Interviewer: What is the target, and where is its site?

Designer: It is a DUF3455 domain-containing protein from Parasutterella, possibly a single domain of it. The site consists of strands and loops, and the binder is a 64-residue minibinder. Every structure and outcome here is computed, and none is measured.

Interviewer: The target sequence is: MNKQGVFRIVVLAVLSTAFGGCSTYNKLFPKIEAETKYQPLGEHSAIKSLSGEGTVTYVCTADDKGTFYKFENMSVQLYSSSNFLLAEILGPDQTLIYKDGSRAEKLIPLRWGDSEAIDNEFSMPDILFGVSDFKAKKGSEIEGMKYITRYRTVGGIPQIPCSQDQAGKTYSVPFQAKYLFWK

The starting binder is: DYLEIILLVTYKGDKYLYIYRKDKKGLEDLYVVESDNPDFPKNMKESMKLHKKVLKKVREYLAK

Predicted complex (target, then binder):
Amino acid sequence: MNKQGVFRIVVLAVLSTAFGGCSTYNKLFPKIEAETKYQPLGEHSAIKSLSGEGTVTYVCTADDKGTFYKFENMSVQLYSSSNFLLAEILGPDQTLIYKDGSRAEKLIPLRWGDSEAIDNEFSMPDILFGVSDFKAKKGSEIEGMKYITRYRTVGGIPQIPCSQDQAGKTYSVPFQAKYLFWK
Amino acid sequence: DYLEIILLVTYKGDKYLYIYRKDKKGLEDLYVVESDNPDFPKNMKESMKLHKKVLKKVREYLAK
């Protein structure tokens, strides 16, 4: 039973590009195994897996509708499995800056859900991002990237409640996650 | 190819233009392309709450 008064639904027959081809598996080269349900639609390949560590910053905000933590900033460093710093996710738009100068200006949430952490009310969501204005350097190891999954998130949400007498205060909290890049 | 649905959503006085997509394997996207709410999506708890409400409605619509 729908509350159709607040919805407009337009079903487009998607121009079905015939996937007239089967997806030919490259049986000679193992793929990075995706350990998350937040994968891109259709056929995409995971190309890079990094570990993220950093902080998320909020301002406790009060208005006539109540109080809430307003996301202000993110500063996350992304490391290879060998602990080399390969990228950062910075600022209010979660700008991706890769070590080779490749850059995505904004990460756009496409799908998300609760963290799988045991106490997930203090952990940021797992999420699939699309990327905005991605500019890759020639020959970049992430050339062709279109999506990023953030998963296995821990932390990033303040445990101190945002009450009215905390309004205006800034809180930076630690955050960890895995990041999986897709083309 | 996927199913795509464009949704106009009003919630607590604000308007949101959502796109829902579902592929043949059952994976679903649901995202906002435009909103007149200046705190969206920076008020994360409300944004996640709205996302769950919209997704539930779309799934109910598709189930009939």
């Amino acid at each position: 039973m729908n509350k159709q008064g607040v919805f407009r639904i337009v079903v487009l027959a998607v121009l079905s590009t015939a996937f007239g081809g089967c997806s030919t598996y490259n049986k000679l080269f193992p793929k990075i195994e995706a350990e998350t349900k937040y994968q891109p639609l259709g056929e995409h390949s995971a190309i890079k897996s990094l570990s993220g560590e950093g902080t998320v910053t909020y301002v406790c905000t009060a208005d006539d509708k109540g109080t809430f933590y307003k996301f202000e900033n993110m500063s996350v460093q992304l490391y290879s499995s060998s602990n080399f710093l390969l990228a950062e996710i910075l600022g209010p738009d979660q700008t991706l800056i890769y070590k080779d100068g490749s850059r995505a200006e904004k990460l756009i949430p496409l799908r998300w859900g609760d963290s799988e952490a045991i106490d997930n009310e203090f952990s940021m969501p797992d999420i699939l991002f699309g990327v905005s204005d991605f500019k890759a350097k020639k020959g970049s190891e992430i050339e062709g990237m279109k999506y990023i999954t953030r998963y296995r998130t821990v932390g990033g949400i303040p445990q101190i409640p945002c009450s009215q007498d905390q309004a205006g205060k800034t809180y930076s909290v630690p955050f960890q996650a895995k990041y999986l890049f897709w083309k | 190819d996927y199913l795509e649905i464009i949704l106009l959503v009003t919630y607590k006085g604000d308007k949101y233009l959502y796109i829902y997509r579902k592929d043949k394997k059952g994976l679903e996207d649901l995202y906002v392309v435009e909103s007149d709410n200046p705190d969206f999506p920076k008020n994360m708890k409300e944004s996640m709450k709205l996302h769950k409400k919209v997704l539930k409605k779309v799934r109910e619509y598709l189930a009939k």

Each mutant is compared with the incumbent, the best design so far. What comes of editing the binder's Leu27 to Trp and His51 to Val?

Designer: Computed binding goes down sharply. Leu27, in the third strand, only grazes the target, while His51, in the helix, rests on target Trp112. The mutant has no reliable pose, so added bulk and a lost ring contact both remain possible causes.

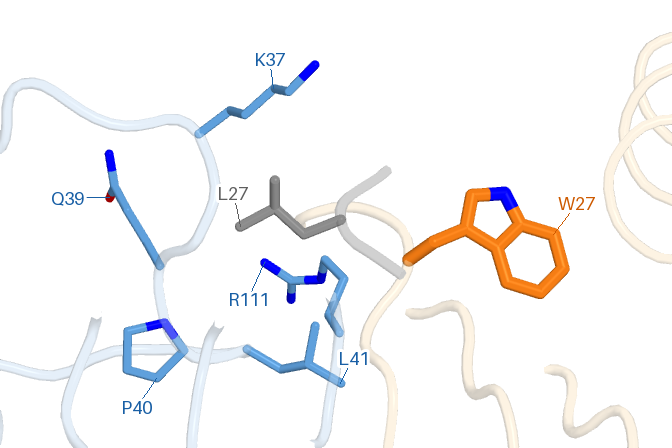
Leu27 to Trp, overlaid on the incumbent's pose near target Gln39, Leu41 and Arg111, with the old side chain gray, the new one orange and target residues blue. The close-ups each come from a single predicted structure, whose polar contacts are dashed; the text follows the consensus of the predictions, so the two can differ.

Interviewer: What about Ile5 to Asn with Asp29 to Glu?

Designer: That mutant underperforms in silico. In the incumbent, first-strand Ile5 meets target Val11, and third-strand Asp29 touches target Leu41 and forms a salt bridge with target Arg111. The new contacts are uncertain, but Asn gives up hydrophobic surface, and Glu holds its charge farther out.

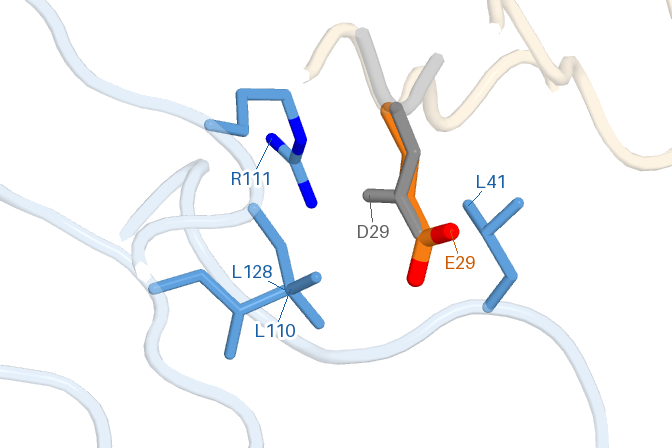
Asp29 to Glu, with target Leu41, Leu110 and Arg111.

Interviewer: And Lys12 to Ile with Leu30 to Tyr?

Designer: They are predicted to impair binding. Lys12, in a loop, brushes target Lys65, and Leu30 shares a backbone hydrogen bond with target Leu110. Tyr could make that bond too, and without a dependable pose the contacts don't explain the loss.

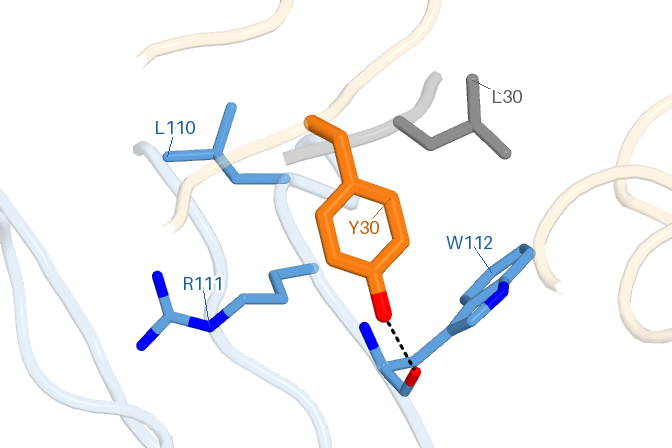
Leu30 to Tyr, beside target Leu110, Arg111 and Trp112.

Interviewer: How do Leu8 to Tyr and Lys42 to Leu fare?

Designer: Computed binding falls steeply, and the binder's placement becomes unclear. Leu8 hardly reaches target Arg8, whereas Lys42, in a loop, lies against target Lys70 and Phe71 and bonds to the latter's backbone. Branched Leu may fit there poorly, though either edit could be responsible.

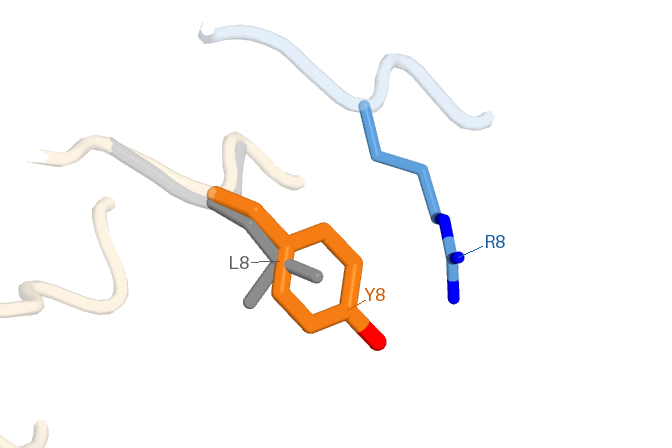
Leu8 to Tyr, overlaid on the incumbent's pose beside target Arg8.

Interviewer: Leu3 to Met and Asp29 to Ile?

Designer: The pair underperforms badly in silico. Leu3 only skims target Val14, but Asp29 has its salt bridge to target Arg111. No clear pose emerges, though uncharged Ile cannot keep that bridge.

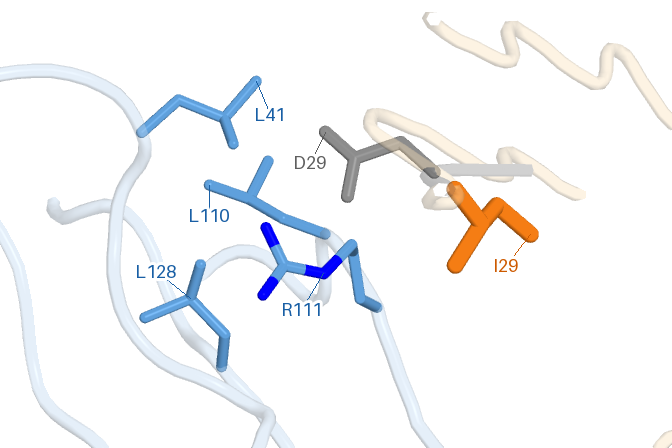
Asp29 to Ile, with target Leu41, Leu110 and Arg111.

Interviewer: What about Phe40 to Tyr and Met48 to Phe?

Designer: Computed binding goes up sharply, and this becomes the incumbent. Met48, in the helix, lies against target Trp112 and Pro125. Phe keeps both and adds target Gly113 and Asp114, while the binder's Ser47 now meets that tryptophan too. A broad ring plausibly covers this patch better. Loop residue 40 also goes from no steady contact to grazing target Trp112, so the credit cannot be divided.

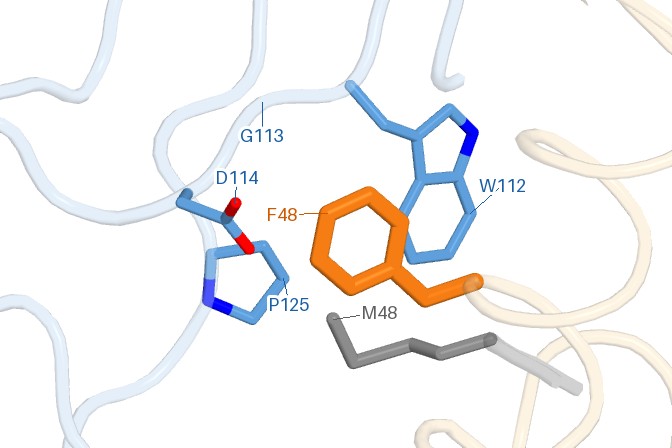
Met48 to Phe, with target Trp112, Gly113, Asp114 and Pro125.

Interviewer: From there, Asn43 to Asp and His51 to Asn?

Designer: They are predicted to impair binding greatly. The incumbent sets Asn43 on target Phe68 and His51 on target Trp112. The mutant cannot be placed reliably, but a charge beside one aromatic ring and less surface against the other could both be costly.

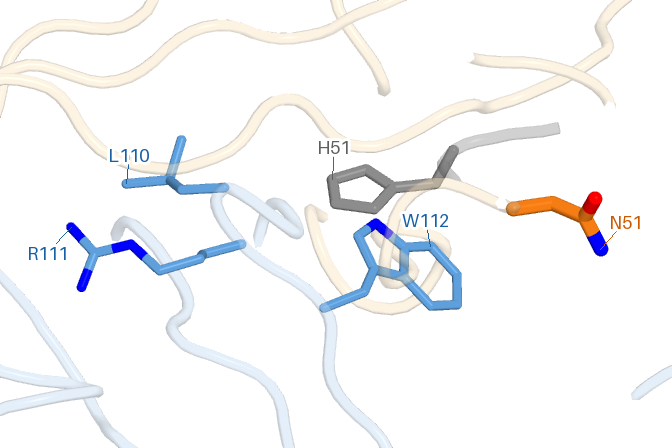
His51 to Asn, overlaid on the incumbent's pose near target Leu110, Arg111 and Trp112.

Interviewer: Tyr11 to Lys with Glu28 to Ile?

Designer: Computed binding drops a long way, leaving no trustworthy pose. Tyr11 leans on target Phe7, and Glu28 has a backbone hydrogen bond to target Arg111. Losing the ring-to-ring contact is one plausible cause.

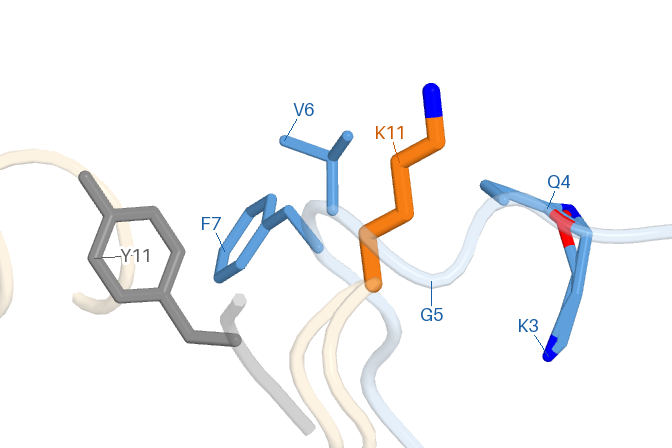
Tyr11 to Lys, overlaid on the incumbent's pose near target Gly5, Val6 and Phe7.

Interviewer: How about Lys42 to Arg and Phe48 to His?

Designer: In silico, that mutant heavily underperforms, and its contacts are unresolved. Arg keeps the charge but brings a broader tip near target Lys70 and Phe71. His is more polar than Phe, which may suit target Trp112 and Pro125 less well.

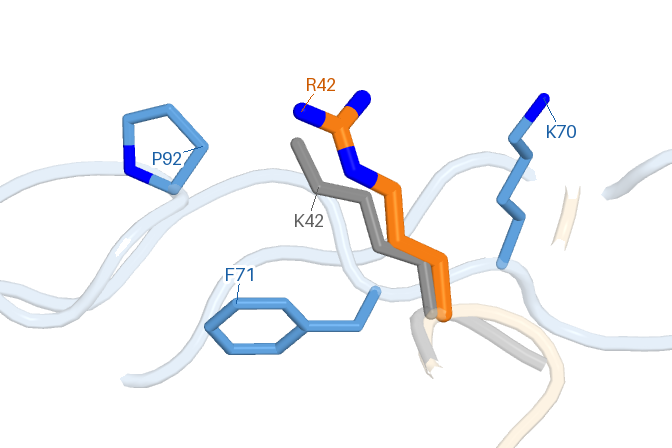
Lys42 to Arg, with target Lys70, Phe71 and Pro92.

Interviewer: And Ile6 to Lys with Phe48 to Met?

Designer: Computed binding goes down. Lys6 keeps the backbone hydrogen bonds to target Leu12 and Ala13 but loses Ile's packing against that leucine. Met48 no longer reaches target Asp114. Elsewhere, Glu4 stops packing against target Leu15, and Asp14 loses its salt bridge to target Lys65. Poorer packing at both edited positions may contribute.

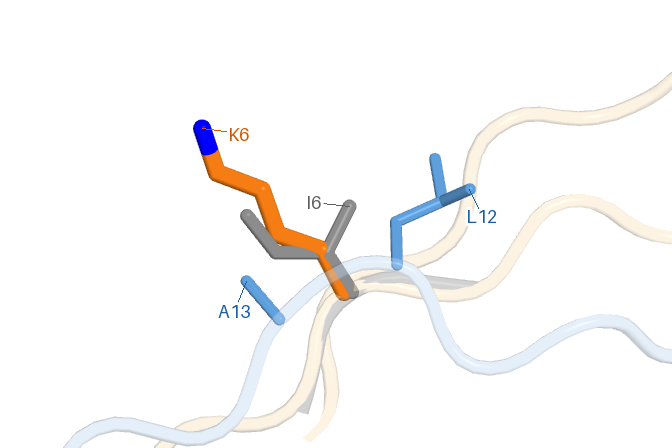
Ile6 to Lys, beside target Leu12 and Ala13.

Interviewer: What of Ile6 to Leu and His51 to Tyr?

Designer: This mutant outperforms the incumbent in silico and replaces it. Tyr51 keeps the contact with target Trp112, hydrogen-bonds to its backbone and reaches target Arg111, while Asp29 gains target Leu110. Leu6 retains the backbone bonds and its packing against target Leu12, though not target Ala13, and Glu4's packing against target Leu15 goes. The new contacts point toward Tyr's longer reach, but neither edit is tested alone.

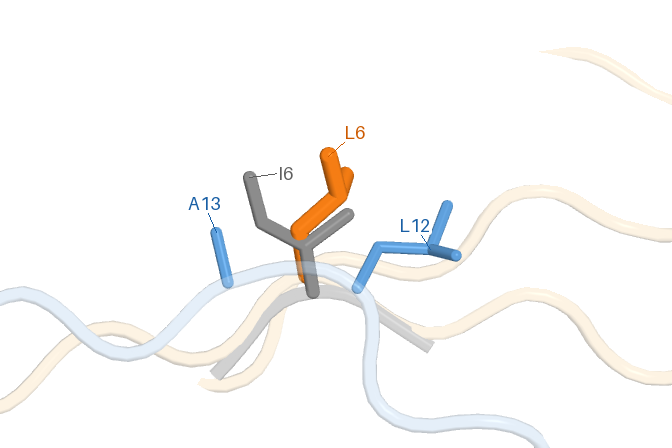
Ile6 to Leu, beside target Leu12 and Ala13.

Interviewer: Ile5 to Val with Leu7 to His?

Designer: They are predicted to impair binding severely. Ile5 covers target Val11 and Val14, and Leu7 covers target Ile9 and Val11. The new pose is uncertain, but a shorter side chain and a polar one probably match this hydrophobic face poorly.

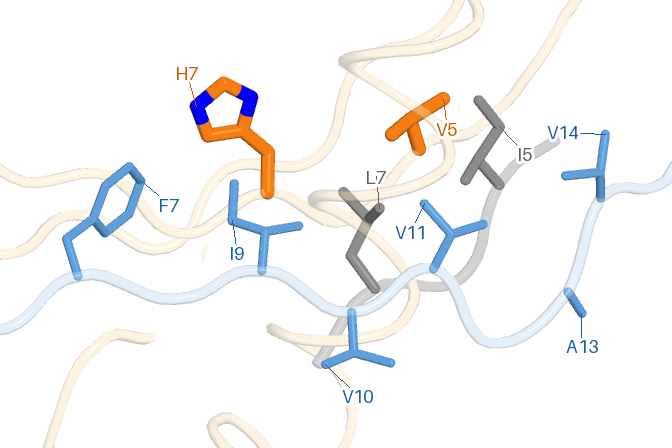
Leu7 to His and Ile5 to Val, overlaid on the incumbent's pose near target Ile9, Val11 and Val14.

Interviewer: And Leu7 to Lys with Met44 to Ser?

Designer: Computed binding plunges, with no settled pose. Lys would bring charge to target Ile9 and Val11. Met44, in the helix, nestles against target Trp112, Pro125 and Ile157, a space that small, polar Ser is unlikely to fill.

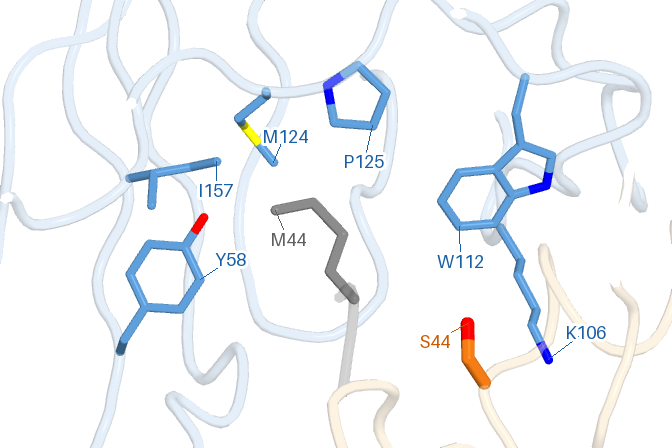
Met44 to Ser, overlaid on the incumbent's pose near target Trp112, Pro125 and Ile157.

Interviewer: What happens with Asp23 to Leu and Phe48 to His?

Designer: The mutant underperforms by a wide margin in silico and cannot be positioned with confidence. Asp23, in the second strand, touches target Leu41 and hydrogen-bonds to the backbone of target Gly42, a bond Leu's side chain cannot make. His48 again puts polarity beside target Trp112 and Pro125. Either could matter.

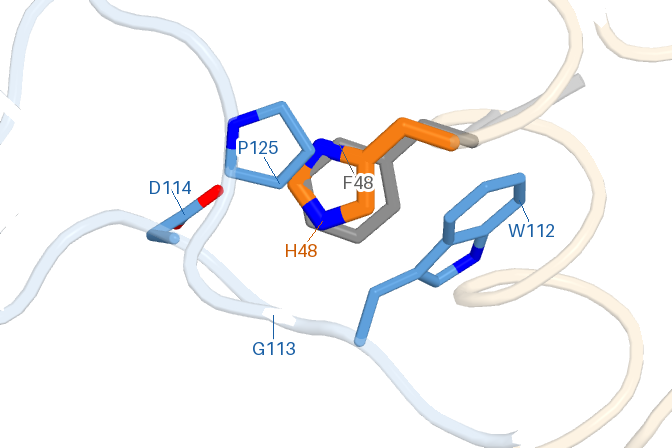
Phe48 to His, with target Trp112, Gly113, Asp114 and Pro125.

Interviewer: How about Asp29 to Gly and Lys53 to His?

Designer: Computed binding goes far down. Gly29 loses the salt bridge to target Arg111 and scarcely meets target Leu41, and His53 only brushes target Phe7, where Lys packs. Asp23 loses target Leu41 and Gly42, and Leu30 its backbone bond to target Leu110. New contacts from the binder's Tyr31 and Pro41 do not compensate. Flexible Gly may loosen the third strand.

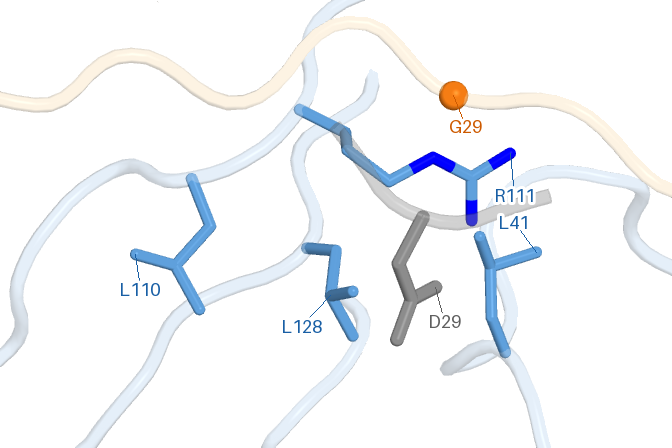
Asp29 to Gly, with target Leu41, Leu110 and Arg111.

Interviewer: Which design is best overall?

Designer: The one carrying Ile6 to Leu, Phe40 to Tyr, Met48 to Phe and His51 to Tyr. Its predicted binding is far better than the start's, and its interface is modelled with confidence.

Its sequence is: DYLEILLLVTYKGDKYLYIYRKDKKGLEDLYVVESDNPDYPKNMKESFKLYKKVLKKVREYLAK

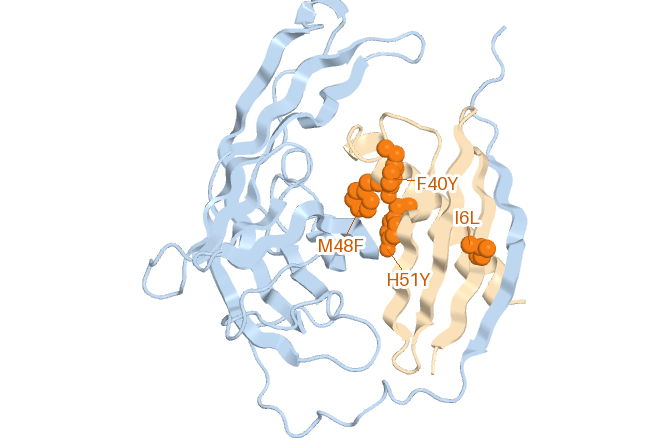
The final complex, with the target pale blue, the binder pale orange and side chains that differ from the start as orange spheres.

Interviewer: So what does this target want from a binder?

Designer: The predictions favor a first strand that pairs backbone to backbone along the target from Val6 to Thr17. It carries hydrophobic side chains at binder positions 5 to 7, and Tyr11 against target Phe7. Around target Trp112, they favor a helix with large hydrophobic or aromatic side chains: Met44, Phe48 and Tyr51. The binder's Asp23 and Asp29 supply polar links to target Gly42 and Arg111, and its Lys42 and Asn43 are worth keeping against target Phe71 and Phe68.

Because the edits come in pairs, each preference is an inference. Still, the predictions argue against polar or charged residues at binder positions 5 to 7, small ones at 44 or 51, His at 48, and replacing Asp29, even with Glu.